Side-chain swaps in a minibinder against a cupin domain protein

The target was a cupin domain-containing protein from Pseudomonadota.

Target sequence: MKITKIKLLMTAAIVTVSMVTFADNEDNSLVNLPVTKLKYFESGFGPLQAAPAYGNLANGAHGTFIKLPAGFISPAHIHSEDYHAVVISGVVANGVPGSKMEELPVGSYYFQKGGEGHISKCLSANECVLFLSQPGKFDYLPDTQTHTHTRTHQK

Starting binder sequence: NSEDDEETPLGMTRKEIIENAKKHSPRYVIMVIEQLLAMFNEENEEEVIYLIKKLLKILKKKLKEQQQ

In silico complex, binder last:
């Protein structure tokens, strides 16, 4: 009956999930990762998706592919750690809030210093993909210190 | 409207915030609301409250559309 069908479906889903075990290939001798084997997951930071290449963005040094939806614009924010980025697809911009930002097509590189406020954008009609290399964990913190809001003048 | 072009605590104009919230997912809208709450202070409280009210309306509309 309906309950029996629900139990059978849930059992099949459980078995399917159990068969998707992560093989740890931390040999580090040689790593080849074709684009078709990238495993994107919800990053927990808005609509951003992440796929690991090495390490784990949640806890230490990592190299990670980040997807930004087409037309994405972040709030002004900071990261605790420096990162280096290469544009894999789309057109990206990254810069100080309120500044004129250079457009970064595929093949472009940029460096973002940790603790400095910035906005990241996906300017293209297609989603953007970045490869991030970061010596520490990835986080996403409010920018309470950049002078993009009106300076603290006393009136 | 010059008020819509005014910079907000998020480094985006009001217009940019609202237009992007309409275009993007509920996860995007939630991220923007969370950032506004994190930026809340005595100097920006009116602006933050105004934006959160607008964003919640947009979020509720998006969630209703997902229930179809």
């Amino acid at each position: 009956m309906k309950i029996t069908k629900i139990k059978l479906l849930m059992t099949a889903a459980i078995v399917t999930v159990s068969m998707v075990t992560f093989a740890d290939n931390e040999d580090n001798s040689l790593v080849n990762l074709p684009v078709t084997k990238l495993k994107y997951f919800e990053s927990g930071f808005g609509p951003l998706q992440a796929a690991p290449a090495y390490g784990n963005l949640a806890n230490g040094a990592h190299g990670t592919f980040i997807k930004l939806p087409a037309g994405f614009i972040s709030p002004a924010h900071i990261h605790s750690e420096d990162y280096h980025a290469v544009v894999i697809s789309g057109v990206v911009a990254n810069g100080v809030p309120g500044s004129k930002m250079e457009e970064l097509p595929v093949g472009s590189y940029y460096f973002q210093k940790g603790g400095e406020g910035h906005i990241s954008k996906c300017l293209s009609a297609n989603e953007c993909v970045l490869f991030l290399s970061q010596p520490g964990k990835f986080d996403y913190l409010p920018d309470t210190q950049t002078h993009t809001h009106t300076r603290t003048h006393q009136k | 409207n010059s008020e819509d072009d005014e910079e907000t605590p998020l480094g985006m104009t009001r217009k940019e915030i609202i237009e992007n919230a309409k275009k993007h997912s509920p996860r995007y809208v939630i991220m923007v609301i969370e950032q506004l709450l994190a930026m809340f202070n005595e100097e920006n409280e009116e602006e933050v409250i105004y934006l959160i009210k607008k964003l919640l309306k947009i979020l509720k509309k998006k969630l209703k559309e997902q229930q179809q």

Every structure here was computed, and every statement about binding was inferred from those structures rather than measured.

The first variant carried Gln35Phe, in the binder's second helix, and the bottom line was improved predicted binding. Gln35 had rested against the target's Pro75, Tyr140 and Pro142. Phenylalanine kept all three and also reached His77 and Leu141. A patch so rich in rings and nonpolar carbon probably suited a hydrophobic side chain better than a polar amide. This variant became the running best.

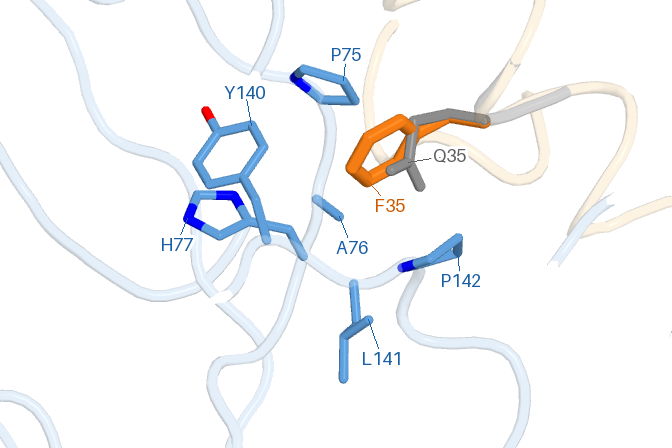
Gln35Phe beside target Pro75, His77, Tyr140, Leu141 and Pro142, with the old side chain gray, the new one orange and the target's residues blue. Each close-up shows one of several predicted models, with close polar atoms joined by dashes; the discussion ignores those that don't recur across predictions.

With Phe35Met at the same position, the modelled grip on the target neither tightened nor loosened. Methionine touched the same target residues as phenylalanine, although the binder's Met39 lost contact with the target's Asp143 and Thr144. The patch seemed to accept a flexible hydrophobic chain as readily as a ring. Phe35 stayed.

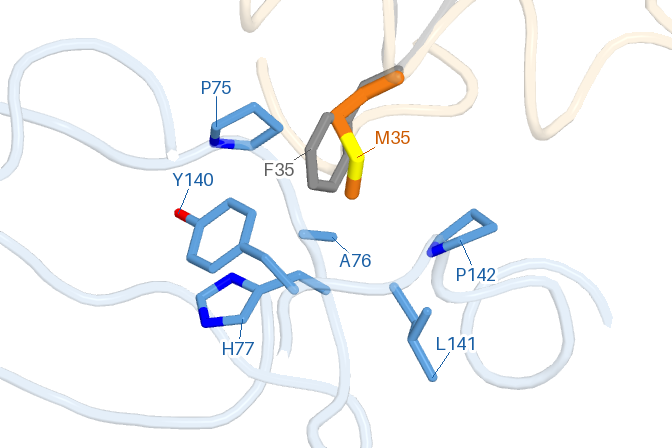
Phe35Met among target Pro75, His77, Tyr140, Leu141 and Pro142.

Predicted binding by the Met31Thr variant, one helical turn away, trailed that of the running best. Met31 had spanned the target's Gly46, Pro47, Phe72, Pro75 and Tyr140, whereas threonine reached only Gly46. The binder's Arg27 also lost its salt bridge to the target's Glu42. Small gains by the binder's Met12 and His24 evidently did not make up for so short a side chain, and Met31 was kept.

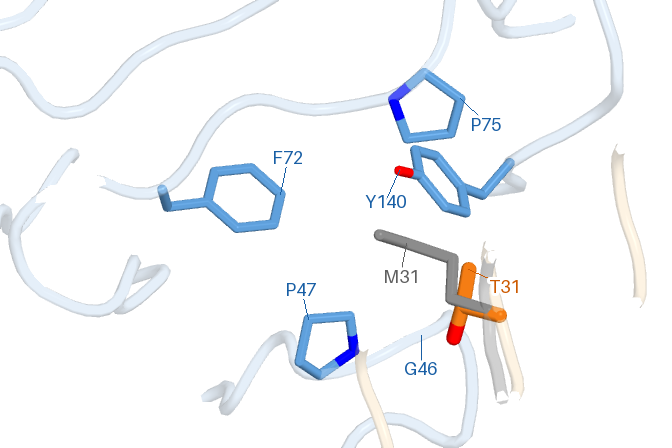
Met31Thr with target Gly46, Pro47, Phe72, Pro75 and Tyr140.

Met31Arg, Glu34Asp and Ala38Val came together in the second helix, and the result was far poorer predicted binding. No reliable placement on the target emerged. Previously, Glu34 had made no steady contact and Ala38 had lain against the target's Pro142. Putting a charge into the largely nonpolar site of Met31 was a plausible cause, but the swaps were not separated. All were dropped.

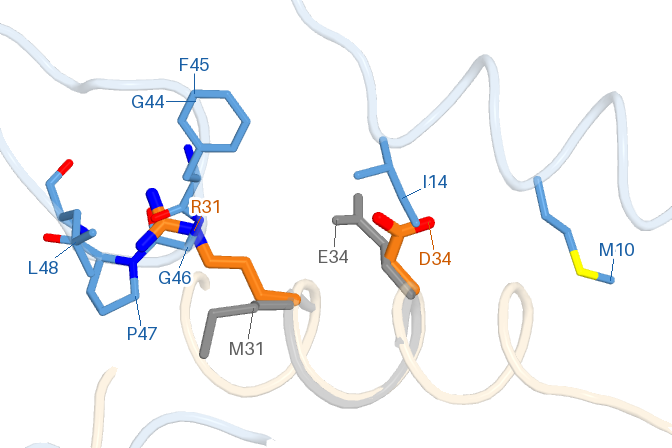
Met31Arg and Glu34Asp laid onto the earlier pose, near target Phe45, Gly46, Pro47 and Leu48.

The computed grip of the His24Tyr variant loosened. In the loop before the second helix, His24 had touched the target's Gly71 and hydrogen-bonded to its backbone. Tyrosine lay against the target's Pro47 and Phe72 instead, the binder shifted, and its Arg27 lost the salt bridge to the target's Glu42. The larger ring may have found its new contacts only by displacing the binder, so His24 remained.

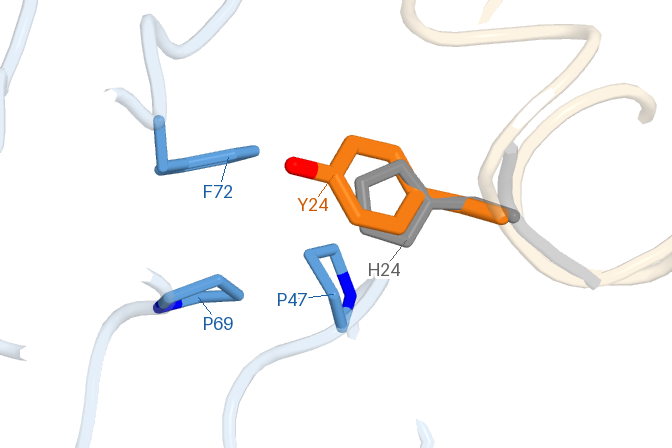
His24Tyr near target Pro47, Pro69 and Phe72.

Modelled binding by the Leu37Val variant resembled that of the running best. Neither side chain at this second-helix position made steady contact with the target, which probably explained why shortening it mattered little. The swap was not adopted.

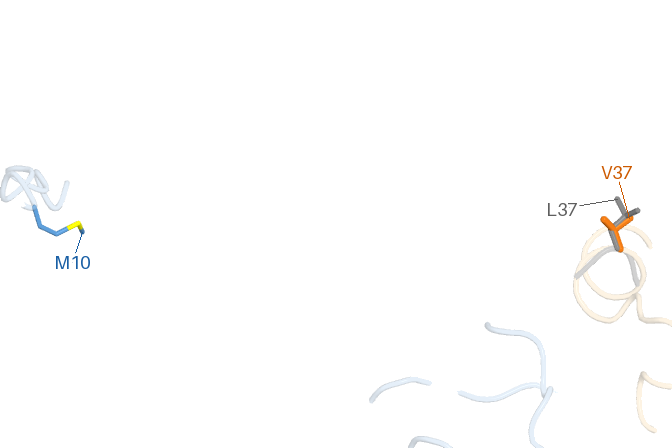
Leu37Val with the target's Met10.

The next variant combined Asn20Ile in the first helix, Met39Val in the second and Glu43Asp in the loop after it. The bottom line was improved predicted binding. Ile20 lay against the target's Ile73, as asparagine had. Val39 only grazed the target's Asp143, where methionine had contacted both Asp143 and Thr144. Asp43 met the target's Arg151, while glutamate had had no steady partner. The binder's Met12 and His24 also gained contacts with the target's Pro75 and Phe72, respectively. No single swap could be credited, and all three entered the running best.

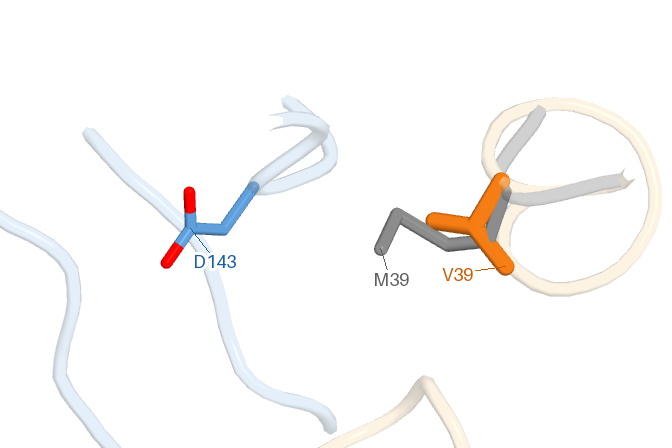
Met39Val beside target Asp143.

With Gly11Asp, in the loop before the first helix, the predicted grip loosened greatly. Gly11 had brushed the target's Ala76, Pro97 and Ile119. Aspartate found no steady partner, and the binder took up a different pose. The neighbouring binder residue, Leu10, formed a backbone-to-backbone hydrogen bond with the target's Ala76 in the starting design, and so close an approach may have left no room for a side chain. Gly11 stayed.

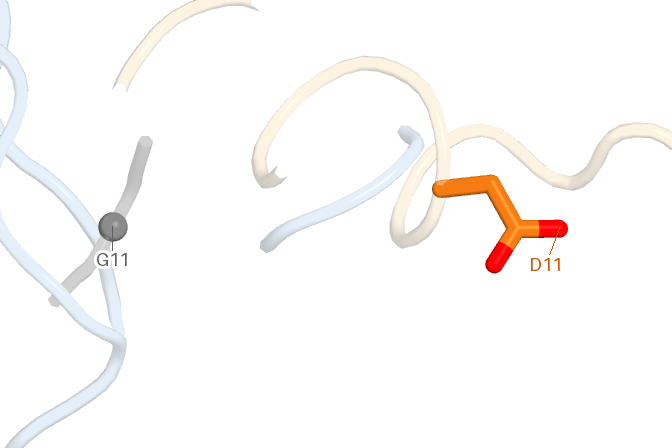
Gly11Asp, with no target residue close enough to be drawn.

Computed binding by the Asp43Asn variant fell far behind that of the running best. Aspartate had touched the target's Arg151, but with asparagine the binder had no dependable pose. The swap removed a negative charge while preserving size, so attraction to the arginine may have mattered, although this one contact hardly explained so large a drop. Asp43 was retained.

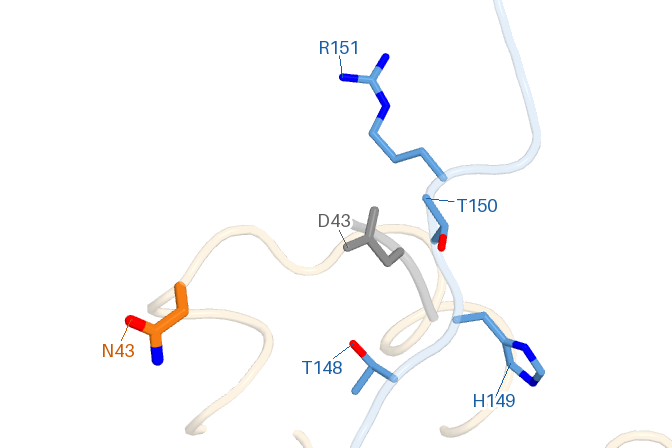
Asp43Asn laid onto the earlier pose, near target Thr148, His149, Thr150 and Arg151.

The bottom line on Gly11Lys was far poorer predicted binding. The light contacts of glycine with the target's Ala76, Pro97 and Ile119 gave way to an uncertain placement of the whole binder. Since both charges had now fared badly here, the likelier issue was space, or a backbone shape that glycine adopts most easily. Lysine was rejected.

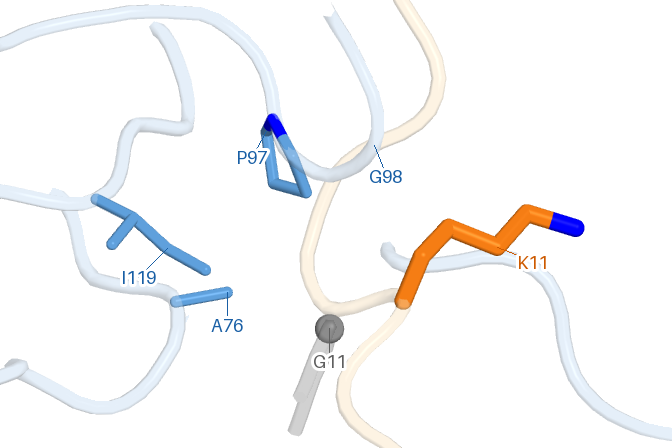
Gly11Lys laid onto the earlier pose, near target Ala76, Pro97, Gly98 and Ile119.

When Gly11Trp, Met12Val and Ala38Asn were combined, the modelled grip loosened sharply, and no convincing complex formed. In the running best, the loop residue Met12 had covered the target's Ile73 and Pro75, and Ala38 had met Pro142. A bulky tryptophan replacing Gly11 fitted the idea of crowding, but the other swaps could have contributed. None was kept.

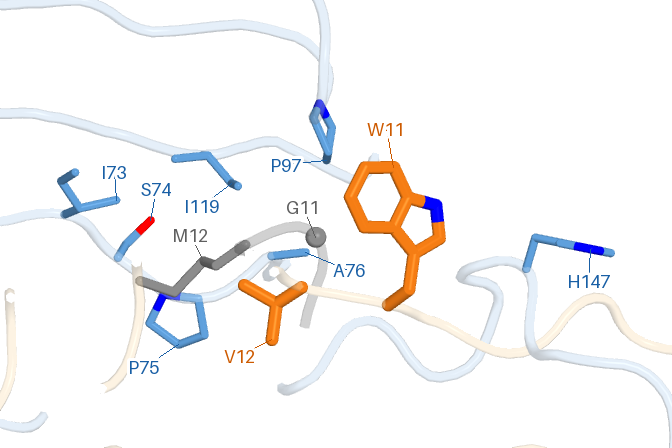
Gly11Trp and Met12Val laid onto the earlier pose, near target Ile73, Pro75, Ala76, Pro97 and Ile119.

Predicted binding by the Phe35Tyr variant was much like that of the running best. Tyrosine preserved the contacts of phenylalanine and added hydrogen bonds to the backbone of the target's Tyr140 and Leu141. A hydroxyl must shed water to enter an interface, and the new bonds may only have repaid that cost. Phe35 stayed.

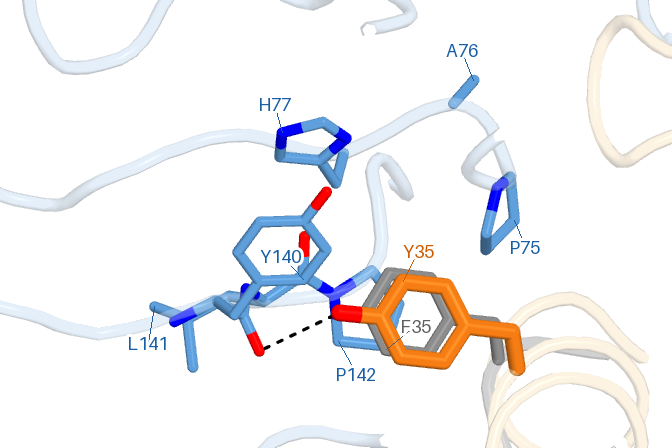
Phe35Tyr among target Pro75, His77, Tyr140, Leu141 and Pro142.

Phe35Met, Val39Phe and Glu42Ile, the last in the binder's loop after the second helix, together gave poorer predicted binding. Met35 held the usual contacts, Phe39 spread over the target's Pro142, Asp143 and Thr144, and binder position 42 remained without a steady partner. These contacts did not explain the decline. Phe35Met alone had been neutral in an earlier design, which cast some suspicion on the other two swaps. The set was discarded.

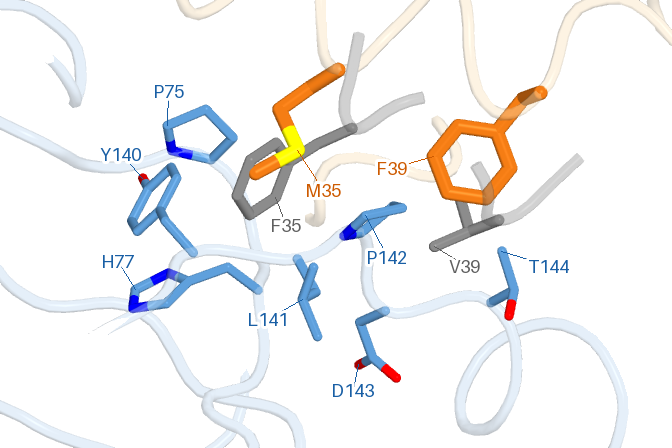
Phe35Met and Val39Phe along target Pro75, His77 and Tyr140 through Thr144.

The computed grip of the Met31Tyr variant loosened greatly. Tyrosine kept the target's Gly46, Pro75 and Tyr140 and added Phe45, but it gave up Pro47 and Phe72, and the binder's Met12 lost the target's Pro75. Taken with the threonine result, this suggested that the site needed both the reach and the flexibility of methionine, which was retained.

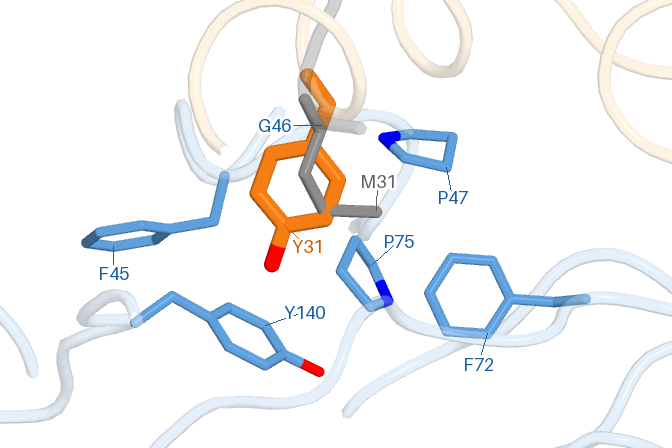
Met31Tyr with target Phe45, Gly46, Pro47, Phe72, Pro75 and Tyr140.

Modelled binding by the Phe35Trp variant trailed that of the running best by a wide margin. Tryptophan gained a hydrogen bond to the backbone of the target's Ala76 but lost His77, which phenylalanine, methionine and tyrosine had all touched. Its double ring was probably too broad to settle in the same way. Phe35 again stayed.

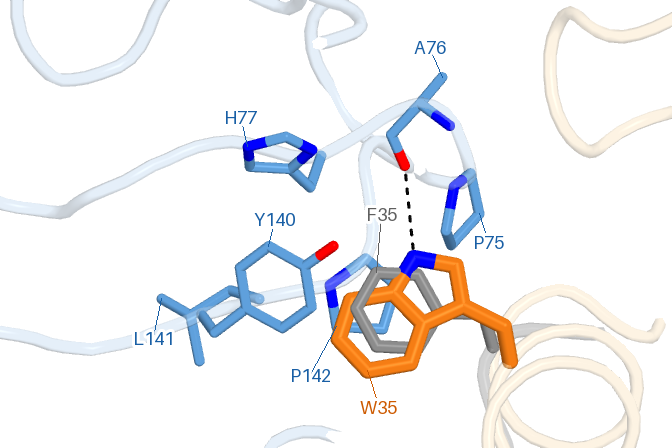
Phe35Trp among target Pro75, Ala76, His77, Tyr140, Leu141 and Pro142.

For Met12Gln, Phe35Met and Glu46Asp together, the bottom line was far poorer predicted binding. The binder shifted, and Gln12 touched the target's Ile119 in place of Ile73 and Pro75. Met35 kept the contacts of phenylalanine, and position 46, in the binder's third helix, had no steady contact before or after. The loss of hydrophobic packing by Met12 was the likeliest cause, though it was not isolated. All three swaps were set aside.

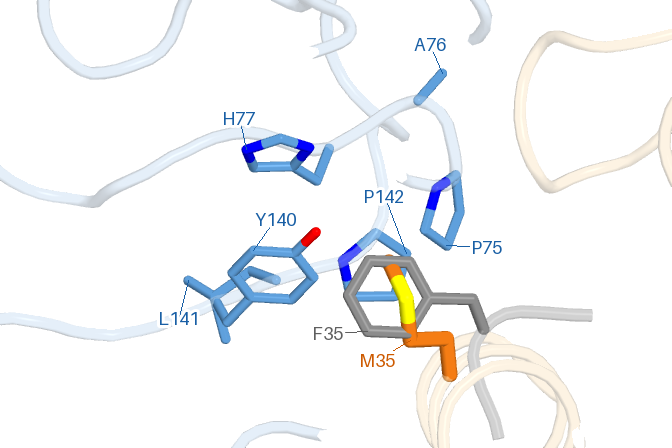
Phe35Met in this combination, among target Pro75, His77, Tyr140, Leu141 and Pro142.

With Met12Phe alone, the predicted grip loosened drastically. Methionine had fitted against the target's Ile73 and Pro75, but phenylalanine left the binder without a trustworthy pose. Being hydrophobic was apparently not enough here, and the slim, unbranched shape of methionine probably counted too. Met12 remained.

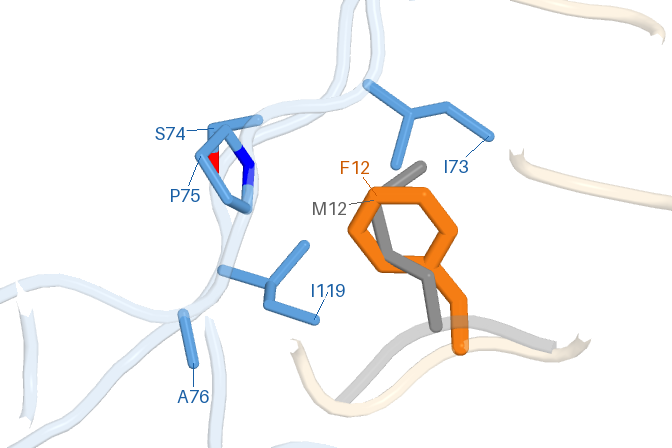
Met12Phe laid onto the earlier pose, near target Ile73, Ser74, Pro75, Ala76 and Ile119.

Computed binding by the variant with Gly11Tyr, Ala38Gln and Asp43Tyr lagged far behind that of the running best. The binder shifted, and Tyr11 met the target's Asp143 and His147, away from the old neighbours of glycine. Gln38 still touched the target's Pro142, Tyr43 traded Arg151 for a glancing contact with Thr144, and Met12 lost Pro75. Single swaps of Gly11 and Asp43 had each been costly, so either position could have been responsible. Nothing was carried forward.

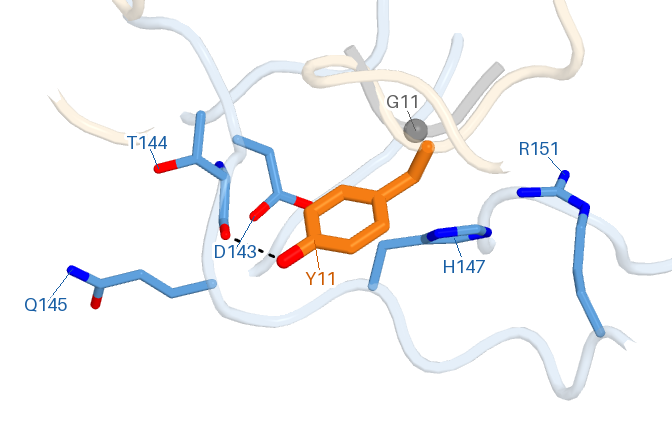
Gly11Tyr near target Asp143, Thr144, Gln145, His147 and Arg151.

The bottom line on Ile20Gln, in the first helix, was improved predicted binding. Isoleucine had contacted only the target's Ile73. Glutamine kept that contact, added Phe72 and hydrogen-bonded to the backbone of Gly71 and Ile73, while the binder's His24 let go of Gly71. Its amide could pair with exposed backbone as isoleucine could not, and it presumably had better reach than the original asparagine. The swap was kept.

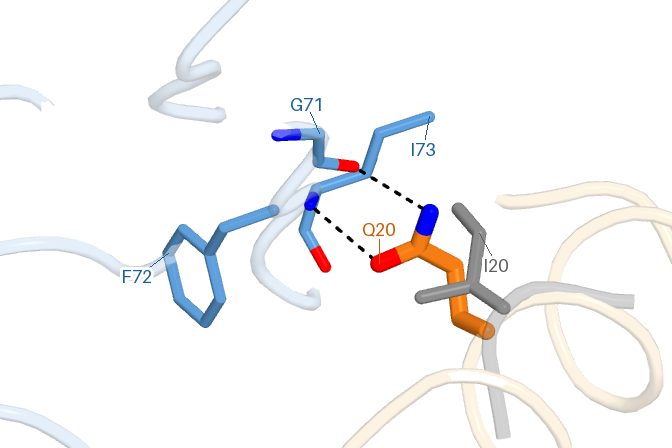
Ile20Gln beside target Gly71, Phe72 and Ile73.

That variant was the best overall. It differed from the start by Asn20Gln, Gln35Phe, Met39Val and Glu43Asp, and it had far better predicted binding and a confidently modelled interface.

Final binder sequence: NSEDDEETPLGMTRKEIIEQAKKHSPRYVIMVIEFLLAVFNEDNEEEVIYLIKKLLKILKKKLKEQQQ

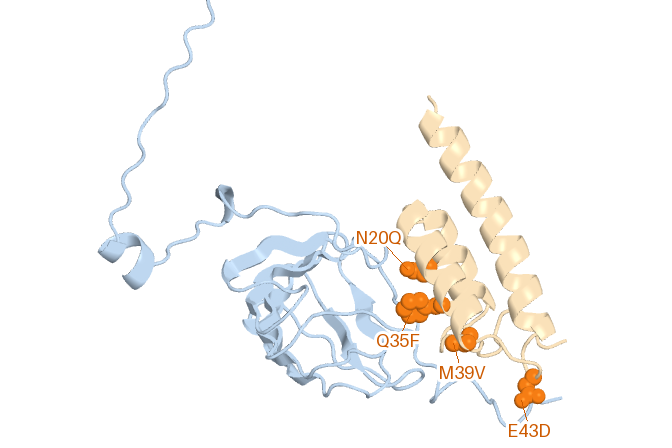
The final complex, with the target pale blue, the binder pale orange and the side chains that differ from the start as orange spheres.

The predictions favored a binder that covered this target's ring-rich loops with closely fitted hydrophobic side chains. Binder position 31 did best with methionine, bridging the target's Gly46, Pro47, Phe72, Pro75 and Tyr140. Position 35 took phenylalanine, tyrosine or methionine against the target's Pro75, His77 and Tyr140 through Pro142. Position 12 favored methionine over the target's Ile73 and Pro75.

Around this core, the predictions favored glutamine at binder position 20, bonding to the backbone of the target's Gly71 and Ile73, along with glycine at 11, histidine at 24 and, for less certain reasons, aspartate at 43. The binder's Leu10 and Tyr28 supplied further backbone hydrogen bonds, and its Arg27 paired with the target's Glu42, but these three were never varied. Ala38 stayed against the target's Pro142 and was changed only in combinations.

The changes to avoid, by these predictions, were replacing Gly11, putting a ring at 12 or 31, shortening 31, enlarging 24 to tyrosine or 35 to tryptophan, and removing the charge at 43. Extra contacts or hydrogen bonds did not by themselves improve predicted binding, and the swaps that helped on their own added them while leaving the core packing intact.